A surface crowded with charged side chains poses an awkward problem for an antibody: each group covered by the interface must give up its water, and the new contacts must repay that cost. The site studied here, on a MerR family transcriptional regulator from Acidimicrobiia, was such a surface, with arginines, lysines and glutamates interspersed with a few aromatic and aliphatic residues. No design was tested at the bench; all structures and changes in binding were computed by a model.

Target sequence: MDVLTIGELAREAGVNVETVRYYERRGLIEEPPRSASGYRQYSADDLWRLRFIGRAKQLGFTLREITEIFGSEYRRSPTTILEAARSKLASVEARQQDLVTLRKRLERLVQLCEEGDPGACAALDVVS

Starting antibody Fv: VH: EVQLVESGGGLVRPGRSLRLSCTVSGFILSNNDMSWVRQAPGKGLEWISFIENKRDRETKEYAASVKGRFTISRDDSKNIAYLQMNSLKTEDTAVYYCTREETVKKPLVNSFYLDVWGQGTTVTVSS VL: DIQMTQSPSSLSASVGDRVTITCRTSQDIGDQVAWYQQKPGKAPKLLIFDASTLHTGVPSRFSGSGSGTVFTLTISSLQPEDFAAYYCQQEEDPLLTFGQGTRLEIK

Here is the predicted structure of the unmutated complex.
Amino acid sequence: MDVLTIGELAREAGVNVETVRYYERRGLIEEPPRSASGYRQYSADDLWRLRFIGRAKQLGFTLREITEIFGSEYRRSPTTILEAARSKLASVEARQQDLVTLRKRLERLVQLCEEGDPGACAALDVVS
Amino acid sequence: EVQLVESGGGLVRPGRSLRLSCTVSGFILSNNDMSWVRQAPGKGLEWISFIENKRDRETKEYAASVKGRFTISRDDSKNIAYLQMNSLKTEDTAVYYCTREETVKKPLVNSFYLDVWGQGTTVTVSS
Amino acid sequence: DIQMTQSPSSLSASVGDRVTITCRTSQDIGDQVAWYQQKPGKAPKLLIFDASTLHTGVPSRFSGSGSGTVFTLTISSLQPEDFAAYYCQQEEDPLLTFGQGTRLEIK
């Protein structure tokens, strides 16, 4: 398909029309040419970008990170994607550790309030 | 001097309608994106609606809390933005601000901010 | 939706104090955070965008920092006119969200 309407693009990419226009405003999708009747005409490259954005957002990439991947020198470079993926993984692992710590503190608070010292419970005395 | 002035607030009963106006001066409305943000008494800010510049683009967005009941629109020839509020509920009671969304073009990703705010107009929905 | 959580919910401080307000996000939003000030009975006012860039006319005692999921607004030497509510707002997703706000009270 050489040309897509915004409705066809959104449907093919699995997003709503408002999301397509948002990414256009953010600069991730180039402003397309218009038909004689004024409708935007999107290309297969626009569809590829929109699908890529969708998958990358699911992996926790930011729009800035996605645009860096789209850069002309690094657009199709596996090394750039690997570096971004490693950085994202490290960030996710750090947050996972924080949640583990929080869960342990809350488990101790519950035990304190059920079986322990009422004063320590009221003071939230599980934070160190 | 850039200025936004909201009007059309008031006291209404649940289930009724009200239209807010946002009169723009000091800049050209047709070049700018606009939003409505509301603040219930004693509560924080809630973005509720957005309208893109230029009529033929006219992308509109709504928060889930108002979608299907509120309609944002603009009349660029009069420099006025509107918020039509239908089927009003008591939880719609708030101060309603219109705001201008500013775009800053940057090499990687463009940024948006709500850089100009009106003084707000109060809507009270009660029986 | 991207959730924005501010801490503390309220804060009392003295003139001249250094004050820090934190905004945490449910997902990585890079530097796509703005900060707003709302004085009692007034409309909000943009202070900071892109996490750390001061909006025109904002006093230099205000600063923003952070990236990813944790952001801070700092007032280096609190003034009486800084008594206000402060809100963070994400710019990453099309459905804009604000933090719940932080009320700063002067002792």

Residues are numbered sequentially along each chain, not by an antibody convention. Antibody residues carry the prefix VH or VL, and unprefixed residues belong to the target. Each design was made from, and compared with, the template, meaning the best sequence so far.

In the starting complex, CDR-H3 lay against Arg26 and the helix bearing Leu63 and Arg64. CDR-H2 faced Arg21 and Arg25, while CDR-L3 reached Tyr22, Lys57 and Leu63.

## Design 1: VL position 94

VL Pro94→Trp was predicted to destabilize the complex severely. This CDR-L3 proline had rested against Tyr22. Tryptophan touched both Tyr22 and Glu18, but the antibody shifted, separating VH Glu52 from Arg25 and VH Thr59 from Arg21. The indole may have been too bulky, or the loop may have needed proline's constrained backbone. The starting sequence remained the template.

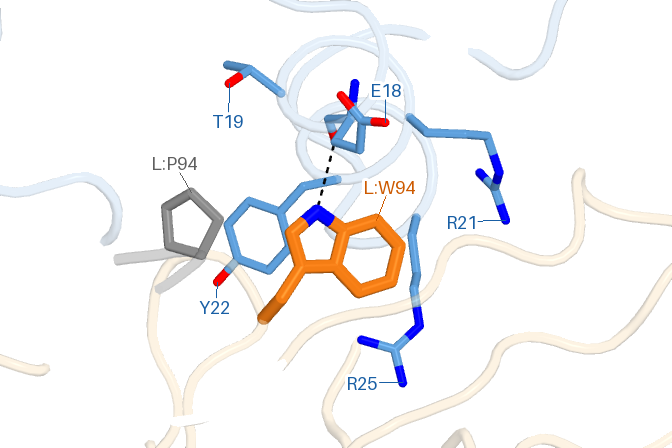
VL Pro94→Trp near Glu18 and Tyr22, with the old side chain in gray, the new one in orange and target residues in blue. These views use one predicted model apiece and draw its polar contacts as dashes; a bond that most other predictions lack is treated as absent in the text.

## Design 2: VH position 112

VH Phe112→Glu outperformed the template in silico. The phenylalanine, in CDR-H3, had lain against Tyr22 and Arg26. Glutamate gave up Tyr22, stayed against Arg26 and formed a salt bridge with Arg25, while VH Glu101 lost its own bridge to that arginine. CDR-H2 also gained contacts with Arg21 and Arg34. A carboxylate probably suited the space between two arginines better than an aromatic ring did, and this design became the template.

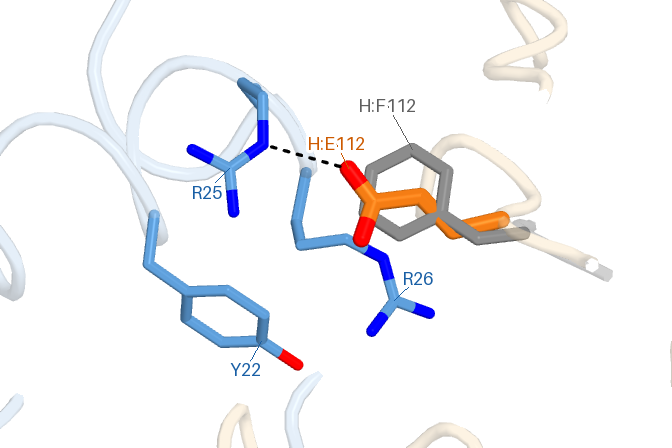
VH Phe112→Glu beside Tyr22, Arg25 and Arg26.

## Design 3: VH position 56

With VH Asp56→Tyr, predicted binding was essentially unchanged. The CDR-H2 aspartate had formed salt bridges with Arg21 and Arg40, whereas tyrosine only leaned on Arg21. A new salt bridge between VH Arg55 and Glu31 may have compensated, or the original pairs may have contributed little. The mutation was not kept.

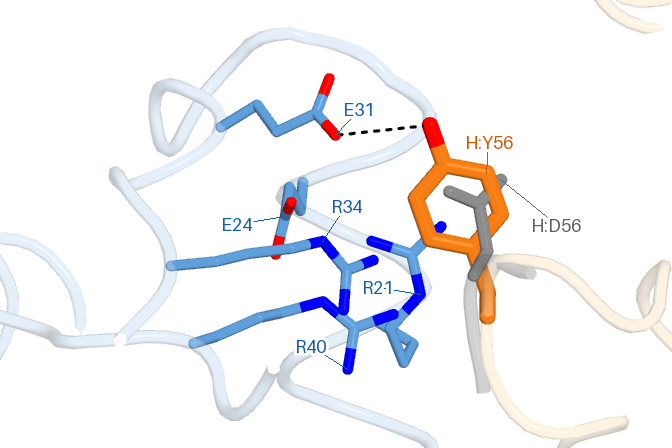
VH Asp56→Tyr with Arg21, Glu31, Arg34 and Arg40.

## Design 4: VL position 91

VL Glu91→Ser was predicted to boost binding. Both residues hydrogen-bonded to Tyr22 and Arg26 through their CDR-L3 backbone, so the direct contacts did not explain the gain. Elsewhere, VH Phe50 reached Glu18, VH Thr59 reached Val17 and VH Glu61 formed a hydrogen bond with Asn16. Removing a long, charged side chain that made no salt bridge to the target may have let the antibody settle more closely. The new template carried VL Ser91 together with VH Glu112.

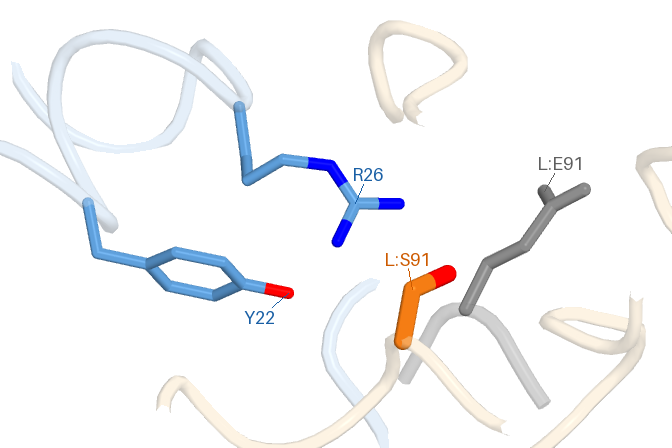
VL Glu91→Ser next to Tyr22 and Arg26.

## Design 5: VL position 93

VL Asp93→Glu scored level with the template and was set aside. Aspartate had only grazed Tyr22, while the extra methylene let this CDR-L3 residue form a salt bridge with Lys57. That lysine was already paired with VL Glu92, so a second acid perhaps added little. The VH contacts with Asn16, Val17 and Glu18 gained in design 4 also disappeared.

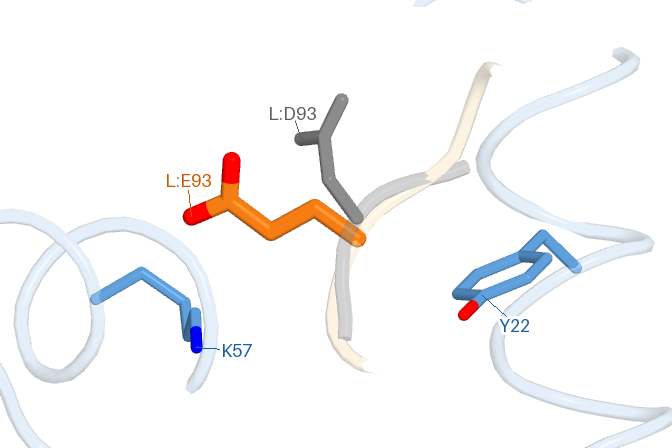
VL Asp93→Glu near Tyr22 and Lys57.

## Design 6: VH position 33

By the model, VH Asp33→Lys was far less likely to bind. The CDR-H1 aspartate had sat at the edge of contact with Arg25. Lysine pressed a positive charge against that arginine, and VH Phe50 lost its contacts with both Arg25 and Glu18. Repulsion, perhaps compounded by crowding, was the likely cause. The template was retained.

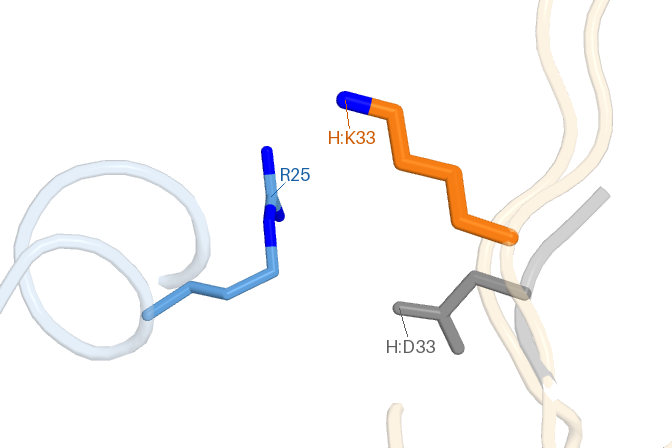
VH Asp33→Lys facing Arg25.

## Design 7: VL position 94

VL Pro94→Leu scored far below the template. Leucine preserved the contact with Tyr22, yet the antibody again moved, and CDR-H2 lost contacts with Val17, Glu18 and Arg34. Since an aliphatic and an aromatic replacement both disturbed the pose, hydrophobic contact alone seemed insufficient. Proline's compact ring or its restraint of the loop probably mattered, and it was kept.

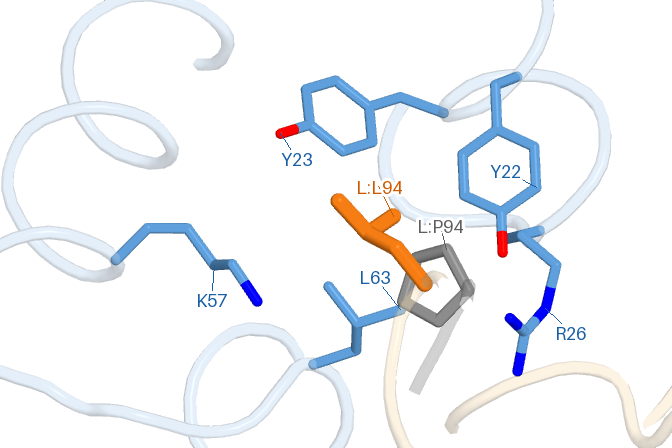
VL Pro94→Leu near Tyr22, Tyr23 and Arg26, with the old binder laid onto the new pose.

## Design 8: VH position 103

VH Thr103→Val neither boosted nor diminished predicted binding appreciably. Exchanging a hydroxyl for a methyl preserved the shape of this CDR-H3 residue but reduced its contact with Arg25 to a glancing one. Neither the hydroxyl nor the close contact appeared essential. Threonine stayed in the template.

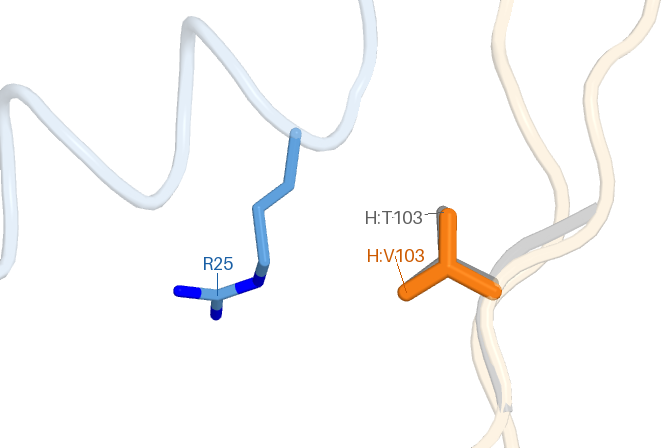
VH Thr103→Val beside Arg25.

## Design 9: VH position 33

VH Asp33→Ser was about as likely to bind as the template, by the model, and was not adopted. Serine made no persistent contact with the target, giving up the aspartate's marginal one with Arg25. The negative charge therefore seemed dispensable, suggesting that the penalty in design 6 arose from introducing lysine and not from removing the acid.

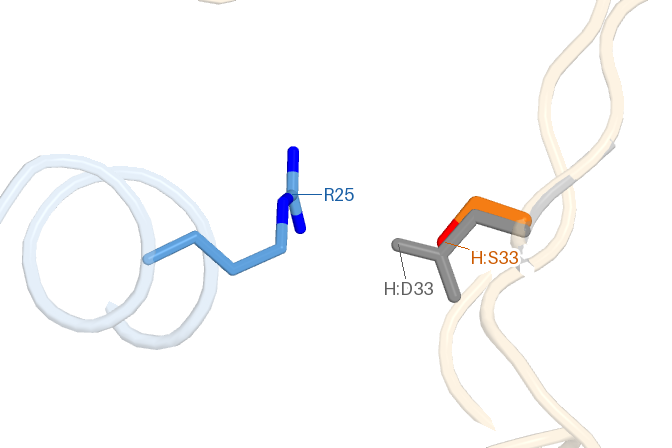
VH Asp33→Ser near Arg25.

## Design 10: VH position 55

The charge reversal VH Arg55→Glu left the predicted stability of the complex much as it was. Arginine and glutamate both hydrogen-bonded to Arg34 through the CDR-H2 backbone, which plausibly explained the indifference to charge. An added hydrogen bond from VH Arg57 to the Ser37 backbone brought no evident benefit, and the template stood.

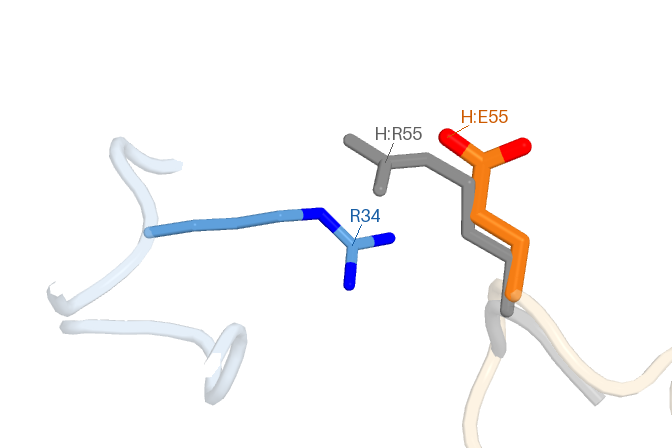
VH Arg55→Glu next to Arg34.

## Design 11: VH position 57

VH Arg57→Gly performed on a par with the template in silico. The CDR-H2 arginine had lain against Tyr39 and hydrogen-bonded to it, whereas glycine made no lasting contact. That a whole side chain could be removed suggested that this interaction with a target loop contributed little. The mutation was not carried forward.

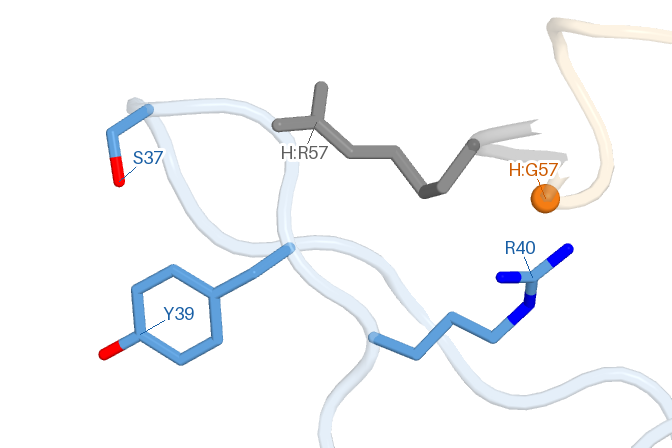
VH Arg57→Gly near Ser37, Tyr39 and Arg40.

## Design 12: VH position 52

VH Glu52→Tyr was predicted to diminish binding and was discarded. In the template, this CDR-H2 glutamate formed salt bridges with both Arg21 and Arg25. Tyrosine lay against the same two arginines but could not balance their charge. As at VH position 112, the comparison suggested that an acid served this cluster better than an aromatic ring.

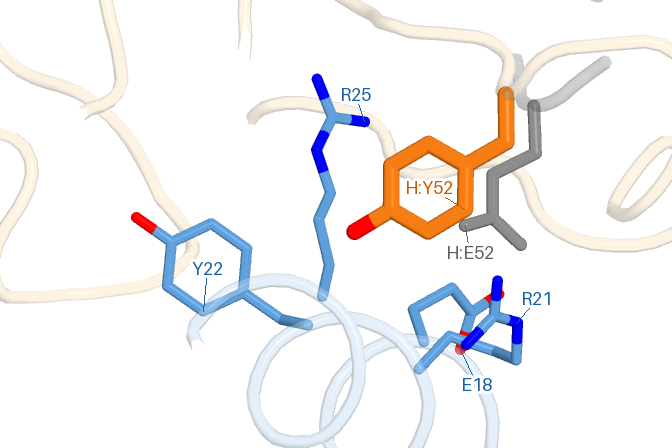
VH Glu52→Tyr with Glu18, Arg21, Tyr22 and Arg25.

## Design 13: VH position 56

For VH Asp56→Gln, the model predicted no real change in binding. The aspartate's salt bridges, now with Arg21, Arg34 and Arg40, became hydrogen bonds to the same residues. Together with the tyrosine of design 3, this indicated that charge was optional here, despite the basic surroundings. The template kept its aspartate.

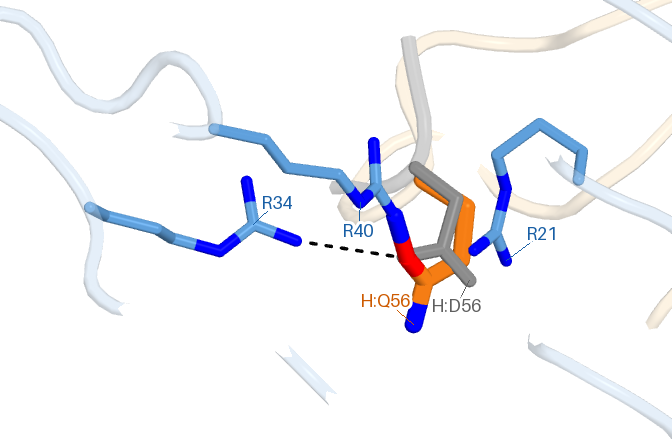
VH Asp56→Gln among Arg21, Arg34 and Arg40.

## Design 14: VL position 92

VL Glu92→Trp greatly underperformed the template in silico and was rejected. The CDR-L3 glutamate had paired with Lys57, nestled against Thr62 and Leu63, and hydrogen-bonded to the Leu63 backbone. The model could not place the variant reliably, so its contacts were unknown. Tryptophan can neither form that salt bridge nor readily accept a backbone hydrogen bond, and its bulk may also have interfered.

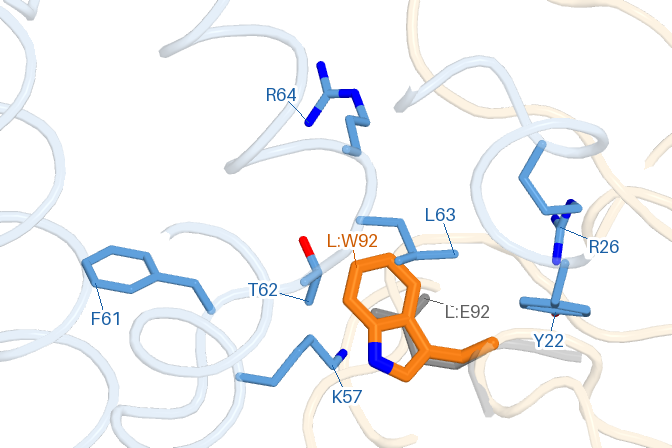
VL Glu92→Trp near Lys57, Thr62 and Leu63, with the variant laid onto the earlier design's pose.

## Design 15: VH position 57

VH Arg57→Tyr scored about the same as the template, which it did not replace. Tyrosine exchanged the arginine's contacts with Tyr39 for packing against Ile6, Arg21 and Arg40 and a hydrogen bond to the Arg40 backbone. With glycine, arginine and tyrosine performing alike, additional contact at this position apparently counted for little.

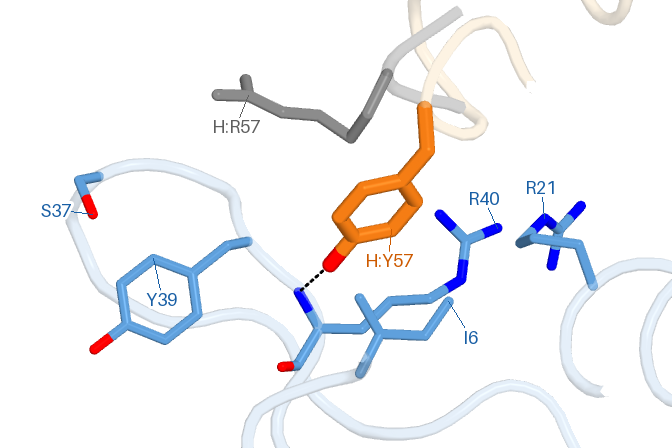
VH Arg57→Tyr with Ile6, Arg21, Tyr39 and Arg40.

## The resulting antibody

Design 4, carrying VH Phe112→Glu + VL Glu91→Ser, was the best overall. Its interface was modelled with confidence, and it was predicted to be far more likely to bind than the starting antibody.

Final sequence: VH: EVQLVESGGGLVRPGRSLRLSCTVSGFILSNNDMSWVRQAPGKGLEWISFIENKRDRETKEYAASVKGRFTISRDDSKNIAYLQMNSLKTEDTAVYYCTREETVKKPLVNSEYLDVWGQGTTVTVSS VL: DIQMTQSPSSLSASVGDRVTITCRTSQDIGDQVAWYQQKPGKAPKLLIFDASTLHTGVPSRFSGSGSGTVFTLTISSLQPEDFAAYYCQQSEDPLLTFGQGTRLEIK

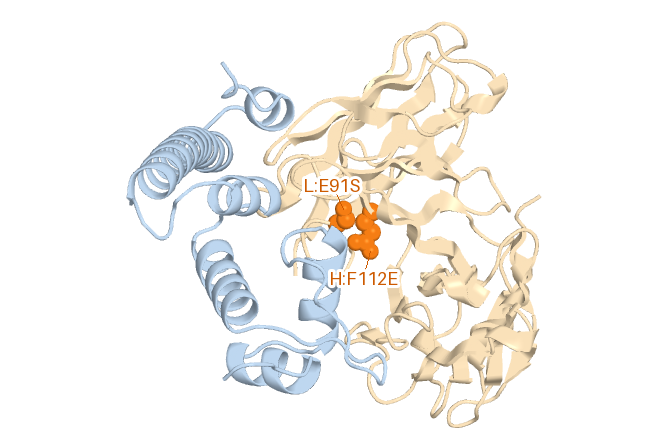
The whole final complex, with the target in pale blue, the antibody in pale orange and the side chains that differ from the start as orange spheres.

## What the target asked of a binder

The predictions favored carboxylates at particular positions: VH Glu112 between Arg25 and Arg26, VH Glu52 between Arg21 and Arg25, and VL Glu92 at Lys57 and the Leu63 backbone. Extra negative charge was not favored everywhere, since VL position 91, which bonded through its backbone, did better with a small, neutral serine. Proline was preferred at VL position 94, against Tyr22. VH Leu108, VH Val109 and VH Asn110 supplied packing and hydrogen bonds around Arg26 and Arg64 in both the starting and final models, although they were never varied.

VH positions 55, 56, 57 and 103 and VL position 93 tolerated the substitutions tried without predicted gain. The changes to avoid, by the model, were an aromatic ring in place of any of the three key glutamates, a bulkier residue in place of VL Pro94, and a positive side chain at VH position 33, facing Arg25.